# Antibody Fv variants against a Eubacteriales helix-turn-helix protein

The starting design was an antibody Fv with no reliably predicted placement on its target, a DNA-binding helix-turn-helix protein from Eubacteriales.

Target: MQENFKENLKTLRKENNFSQKDLAEKLNTTVKTISHWETGYSEPSISQIIELCEVFAVNPDELLLKS

Starting design: VH: EVQLVESGGGLVQPGGSLRLSCAASGFTFSSSWMNWVRQAPGKGLEWVGEIDGKKYGYTTHYAESVKGRFTISRDDSKNSLYLQMNSLKTEDTAVYYCAREPLKTLRPKNPNDYKAPWGQGTTVTVSS VL: DIVMTQTPLSLSVTPGQPASISCKSSQSLATEDDGILLNWVLQKPGQSPQRLIYELSNRDSGVPDRFSGSGSGTDFTLKISRVEAEDVGVYYCMQTLKAPTFGQGTKLEIK

All structures and outcomes here are a model's predictions, plausible but untested by experiment. Numbering is sequential along each chain. Binder residues are marked VH or VL, and unmarked residues are the target's. Each step was made on the parent, the best design up to that point.

1. The mutation was E to D at VL position 32, in CDR-L1, where the glutamate had no dependable contacts. The change raised predicted affinity and was kept. The Fv now had a defined pose, with the aspartate forming salt bridges to target K10, R13 and K14, and meeting Q20 through packing and a backbone hydrogen bond. The shorter acid probably fitted this basic cluster well enough to offset repulsion from nearby E38.

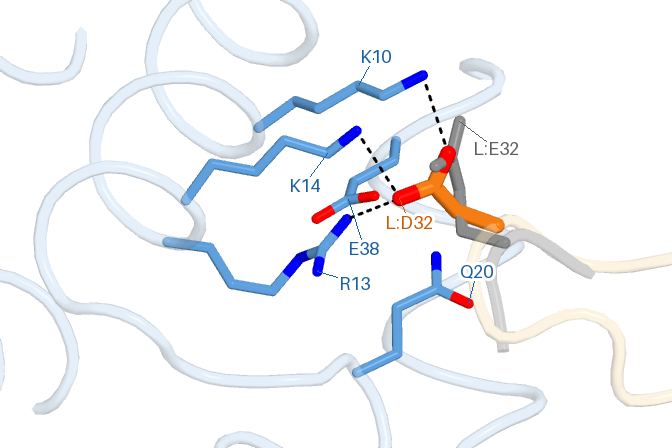
VL E to D at position 32, with the old side chain gray, the new one orange, and target K10, R13, K14, Q20 and E38 blue. In every panel, a dashed line is a polar contact in that particular model; the description keeps to bonds found in a majority of the models.

2. W to Y at VH position 33, in CDR-H1, replaced a ring lying against target K32 and H36. Relative to the parent, this made a poorer predicted binder, and it was dropped. The pose became uncertain, suggesting that tyrosine could not replace the broad indole surface.

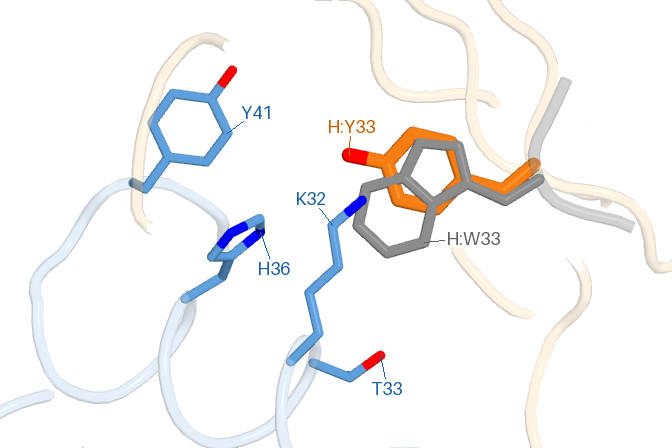
VH W to Y at position 33, with target K32, T33, H36 and Y41.

3. This step paired two VL mutations: D to N at position 32, facing the basic cluster, and L to I at position 37, resting on target K32. With both in place, the modelled binder appeared to underperform the parent, which stayed. No reliable pose emerged. Losing the charge was a likely cause, though the isoleucine may have contributed.

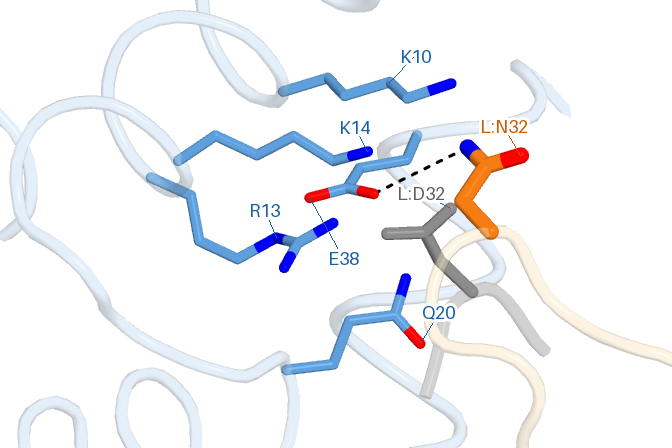
VL D to N at position 32, with target K10, R13, K14, Q20 and E38.

4. K to S at VH position 55 came with L to I at VL position 97. The lysine had hydrogen-bonded to the backbone of target L27 and N28, and through its own backbone to S45, while the leucine's backbone bonded to H36. Binding was predicted to be about unchanged, and neither was kept. The S45 and H36 bonds survived, while the lysine's side-chain bonds and the packing of VH L103 on T30 were lost, apparently at little cost.

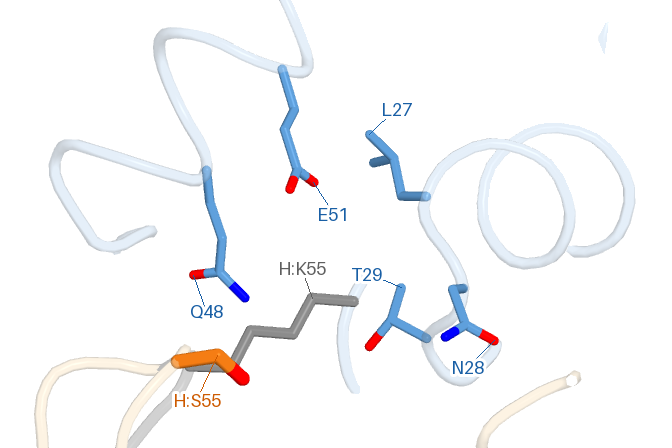
VH K to S at position 55, with target L27, N28, T29, Q48 and E51.

5. VL received T to I at position 31 and L to D at position 37. The threonine had hydrogen-bonded to target Q20 and touched V31 and S35, and the leucine had rested on K32. The pair sharply lowered predicted affinity and was discarded. The Fv could not be placed with confidence. Removing the hydroxyl or putting a charge in a packed site could each have been responsible.

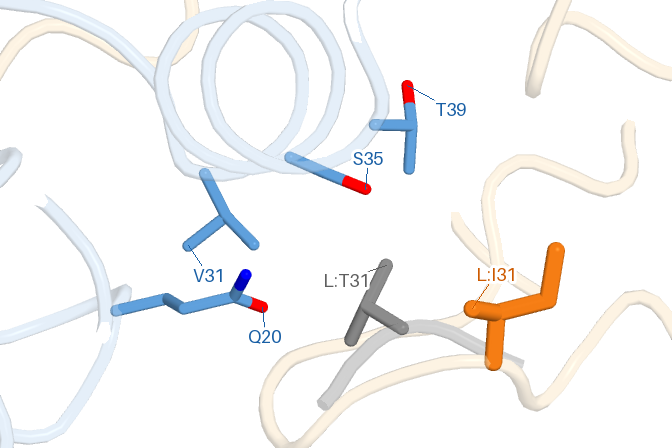
VL T to I at position 31, laid onto the parent's pose, with target Q20, V31, S35 and T39.

6. K to G at VL position 98, in CDR-L3, removed a side chain that leaned on target Y41. This made a roughly equivalent predicted binder, so the parent stayed. Glycine hardly reached Y41, suggesting that the lysine's contact was dispensable.

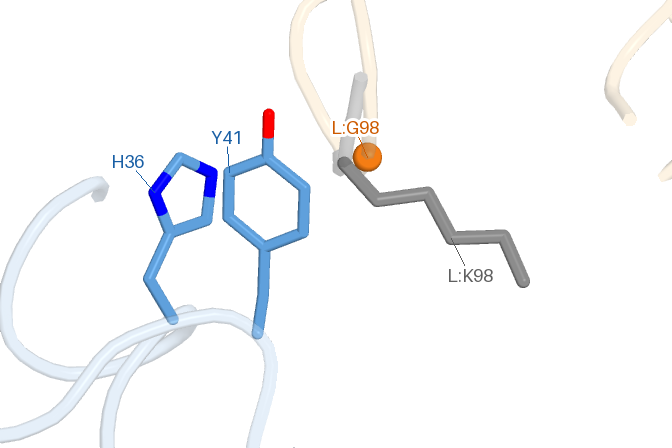
VL K to G at position 98, with target H36 and Y41.

7. E to W at VH position 101, in CDR-H3, replaced an acid that packed against target K32 and formed a salt bridge with it. The modelled variant fell far short of the parent and was dropped. It had no dependable pose. Tryptophan cannot form that salt bridge, and its bulk probably crowded the site.

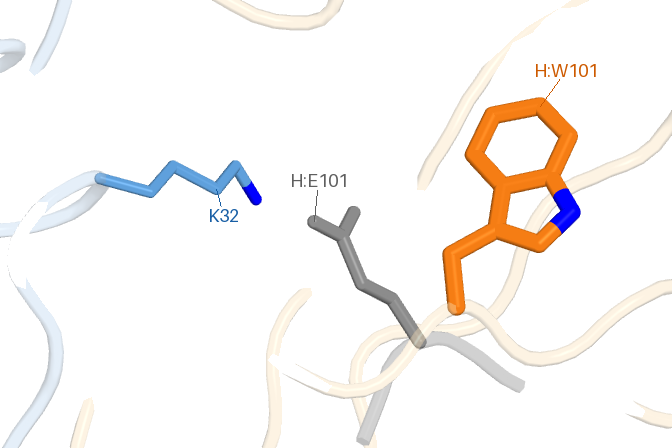
VH E to W at position 101, with target K32.

8. In VL, L to F at position 97 accompanied K to G at position 98. The old residues had provided a backbone bond to target H36 and packing on Y41, respectively. The pair was predicted to improve binding and was carried forward. Phenylalanine kept the bond and added packing against T39, although VH L103 lost contact with T30. Since the glycine alone had been neutral, the ring was the likely source of the gain.

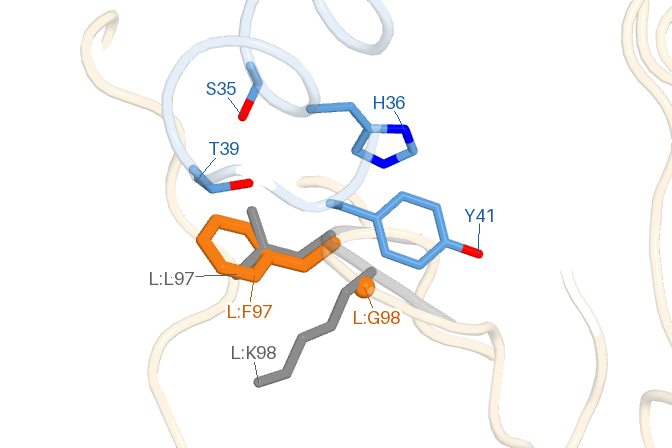
VL L to F at position 97 and K to G at position 98, with target S35, H36, T39 and Y41.

9. Y to D at VH position 56, in CDR-H2, replaced a tyrosine that hydrogen-bonded to target T29 and lay against T33 and Q48. Predicted affinity rose, and the variant became the parent. Aspartate traded those contacts for a hydrogen bond to Q48, so a compact acid may have suited this polar patch better than a ring.

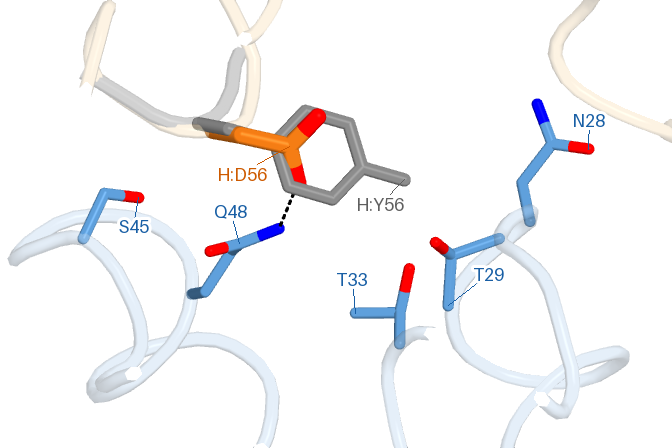
VH Y to D at position 56, with target N28, T29, T33, S45 and Q48.

10. T to E at VL position 96 changed a residue that touched target K32 and bonded through its backbone to H36. This made a poorer predicted binder than the parent and was not kept. Glutamate retained both contacts and added a salt bridge to K32, while VH T105 lost its packing on N28. With VH E101 already near K32, another acid may not have repaid the cost of shedding its water.

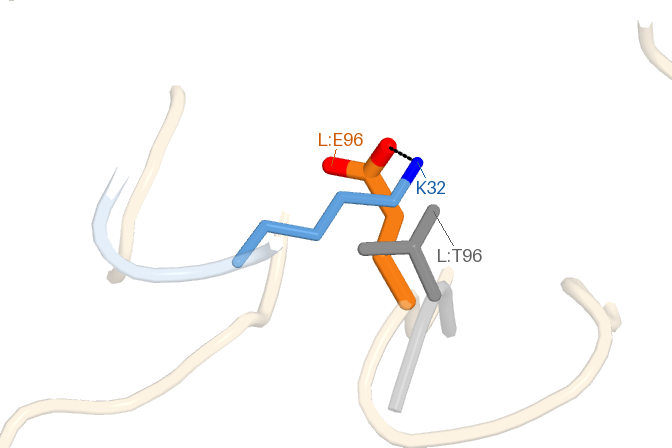
VL T to E at position 96, with target K32.

11. K to Y at VH position 55 came with T to S at VL position 31. The lysine had bonded to target L27, N28 and S45, and the threonine had contacted Q20, V31 and S35. The modelled binder greatly underperformed the parent and was set aside. Tyrosine made only a backbone bond to Q48. Serine kept the Q20 bond but lost the packing, and neighboring CDR-L1 contacts rearranged. Either the added ring or the missing methyl group could have been to blame.

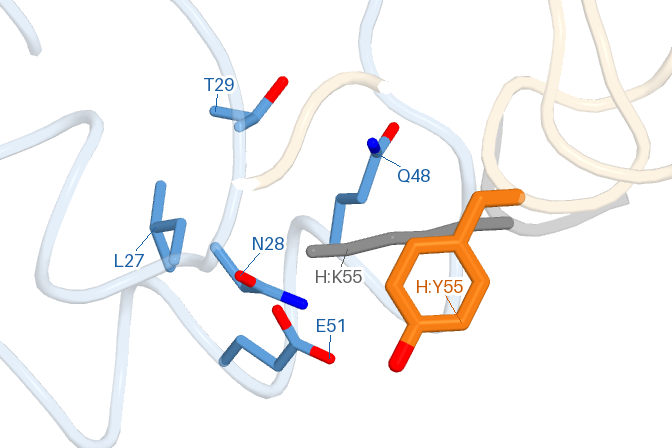
VH K to Y at position 55, with target L27, N28, T29, Q48 and E51.

12. D to E at VH position 56 was paired with G to L at VL position 35. The aspartate had bonded to target Q48, and the glycine had no lasting contact. Binding was predicted to improve, and both were kept. Glutamate only grazed S45 and Q48, whereas leucine settled against V31. VH L103 regained T30, and VH T105 lost N28. The hydrophobic contact on V31 was a plausible cause, though never tested alone.

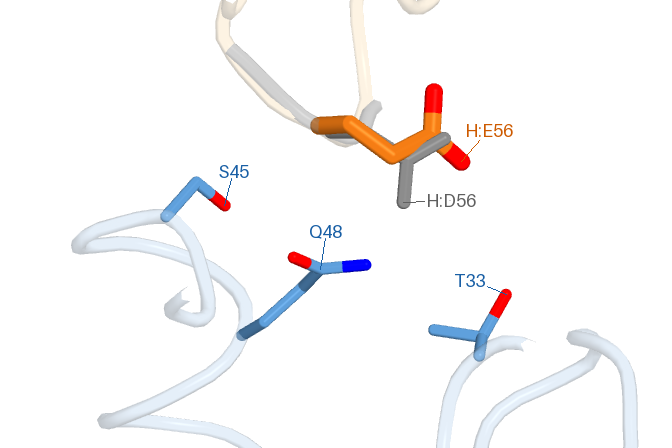
VH D to E at position 56, with target T33, S45 and Q48.

13. T to H at VH position 105 came with F to S at VL position 97. The threonine had bonded to the backbone of target T29, and the phenylalanine had engaged H36 and T39. Predicted affinity fell steeply, and the parent stayed. Histidine bonded to N28 instead, while serine lost T39 and scarcely met H36. Losing the ring probably hurt, but the two effects could not be separated.

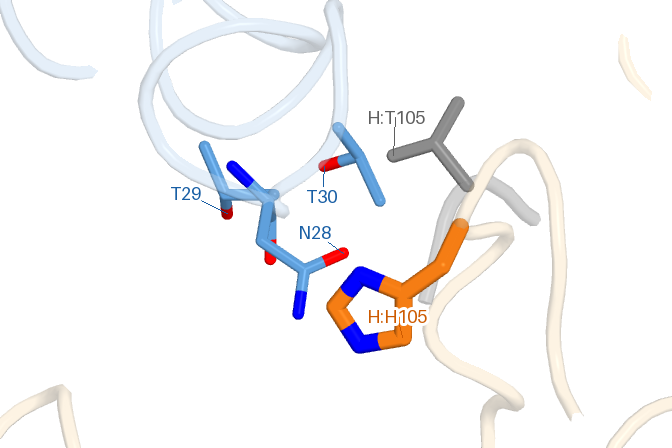
VH T to H at position 105, with target N28, T29 and T30.

14. D to L at VH position 52 changed a CDR-H2 residue with no persistent target contact. This made a better predicted binder, which became the parent. Leucine only brushed S42, and VH T105 regained its packing on N28. These small changes did not clearly explain the gain.

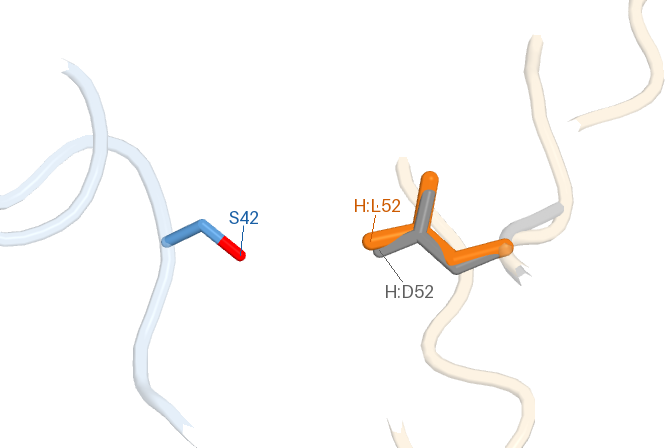
VH D to L at position 52, with target S42.

15. VH received L to S at position 103 and L to N at position 106, where the leucines had touched target T30 and E25, respectively. The modelled binder appeared to match the parent and was not kept. Serine made only faint contact with T30, and asparagine lay against N28, so neither leucine seemed essential.

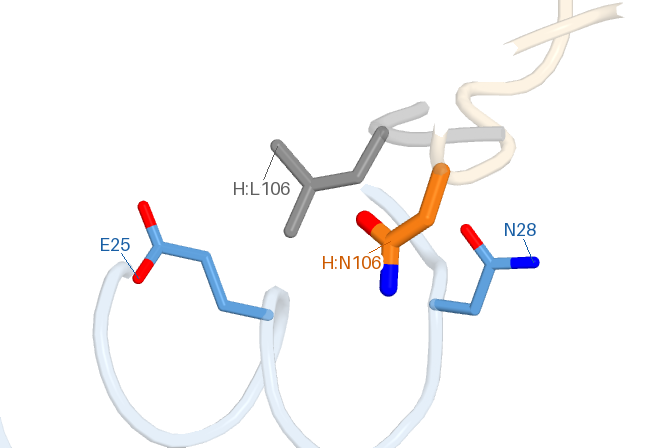
VH L to N at position 106, with target E25 and N28.

16. In VH, W to Y at position 33 accompanied R to Q at position 107. In this parent, the tryptophan rested on target T33 and the arginine on N28. The pair was predicted to weaken binding and was dropped. Tyrosine hydrogen-bonded to T29 and T33, while glutamine held no stable contact. VH K55 exchanged N28 and Q48 for a salt bridge to E51, and VH H61 lost S42. As in step 2, tyrosine seemed a poor substitute, although the glutamine may have shared the blame.

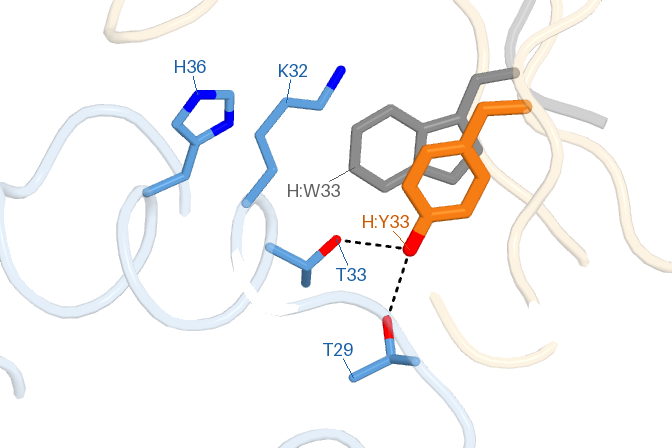
VH W to Y at position 33, with target T29, K32, T33 and H36.

17. VH received E to D at position 56 and K to T at position 104. The glutamate had skimmed target S45 and Q48, and the lysine T30. The pair raised predicted affinity and was kept. Aspartate restored the Q48 hydrogen bond, while threonine remained marginal. VH K55 traded Q48 for a salt bridge to E51, VH H61 bonded to Y41, and VH L106 left E25 to replace VH T105 on N28. The shorter acid probably fitted better, though its effect was not isolated.

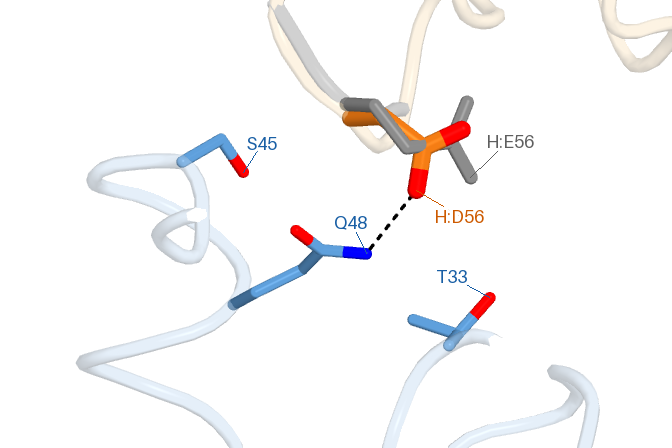
VH E to D at position 56, with target T33, S45 and Q48.

Step 17 gave the best design overall, with a confidently modelled interface and far better predicted binding than the start. It differed from the start at VH L52, D56 and T104, and at VL D32, L35, F97 and G98.

Final design: VH: EVQLVESGGGLVQPGGSLRLSCAASGFTFSSSWMNWVRQAPGKGLEWVGEILGKKDGYTTHYAESVKGRFTISRDDSKNSLYLQMNSLKTEDTAVYYCAREPLTTLRPKNPNDYKAPWGQGTTVTVSS VL: DIVMTQTPLSLSVTPGQPASISCKSSQSLATDDDLILLNWVLQKPGQSPQRLIYELSNRDSGVPDRFSGSGSGTDFTLKISRVEAEDVGVYYCMQTFGAPTFGQGTKLEIK

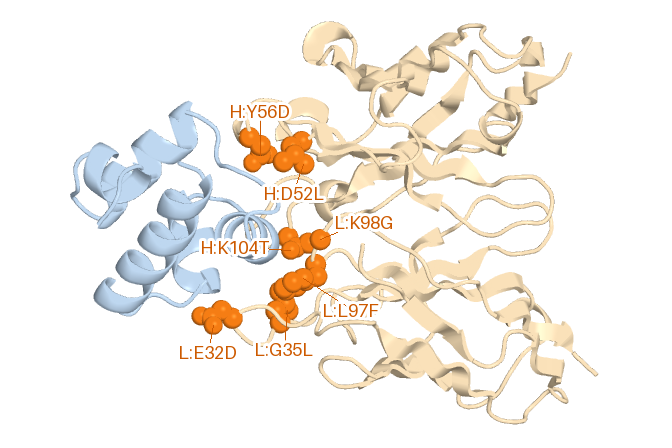
The whole final complex, with the target pale blue, the binder pale orange, and side chains that differ from the start as orange spheres.

The predictions favored a short acid at VL position 32 facing target K10, R13 and K14, with VL T31 and VL D33 holding Q20. Target K32 was best served by a salt bridge from VH E101 amid packing from VH W33, VL L37 and VL T96. The better designs also placed leucine at VL position 35 against V31, an aromatic ring at VL position 97 against T39, aspartate at VH position 56 beside Q48, and leucine at VH position 52. VH E50, VH H61 and VL A99 held Y41 but were never varied, while VL position 98 and VH positions 103 and 106 tolerated change.

The predictions argued against tyrosine at VH position 33, a bulky ring at VH position 101, and an extra acid beside K32, even one that formed a salt bridge. Evidence from paired mutations also cautioned against neutralizing VL D32, replacing VL T31, shrinking VL F97 to serine, or putting rings at VH positions 55 and 105.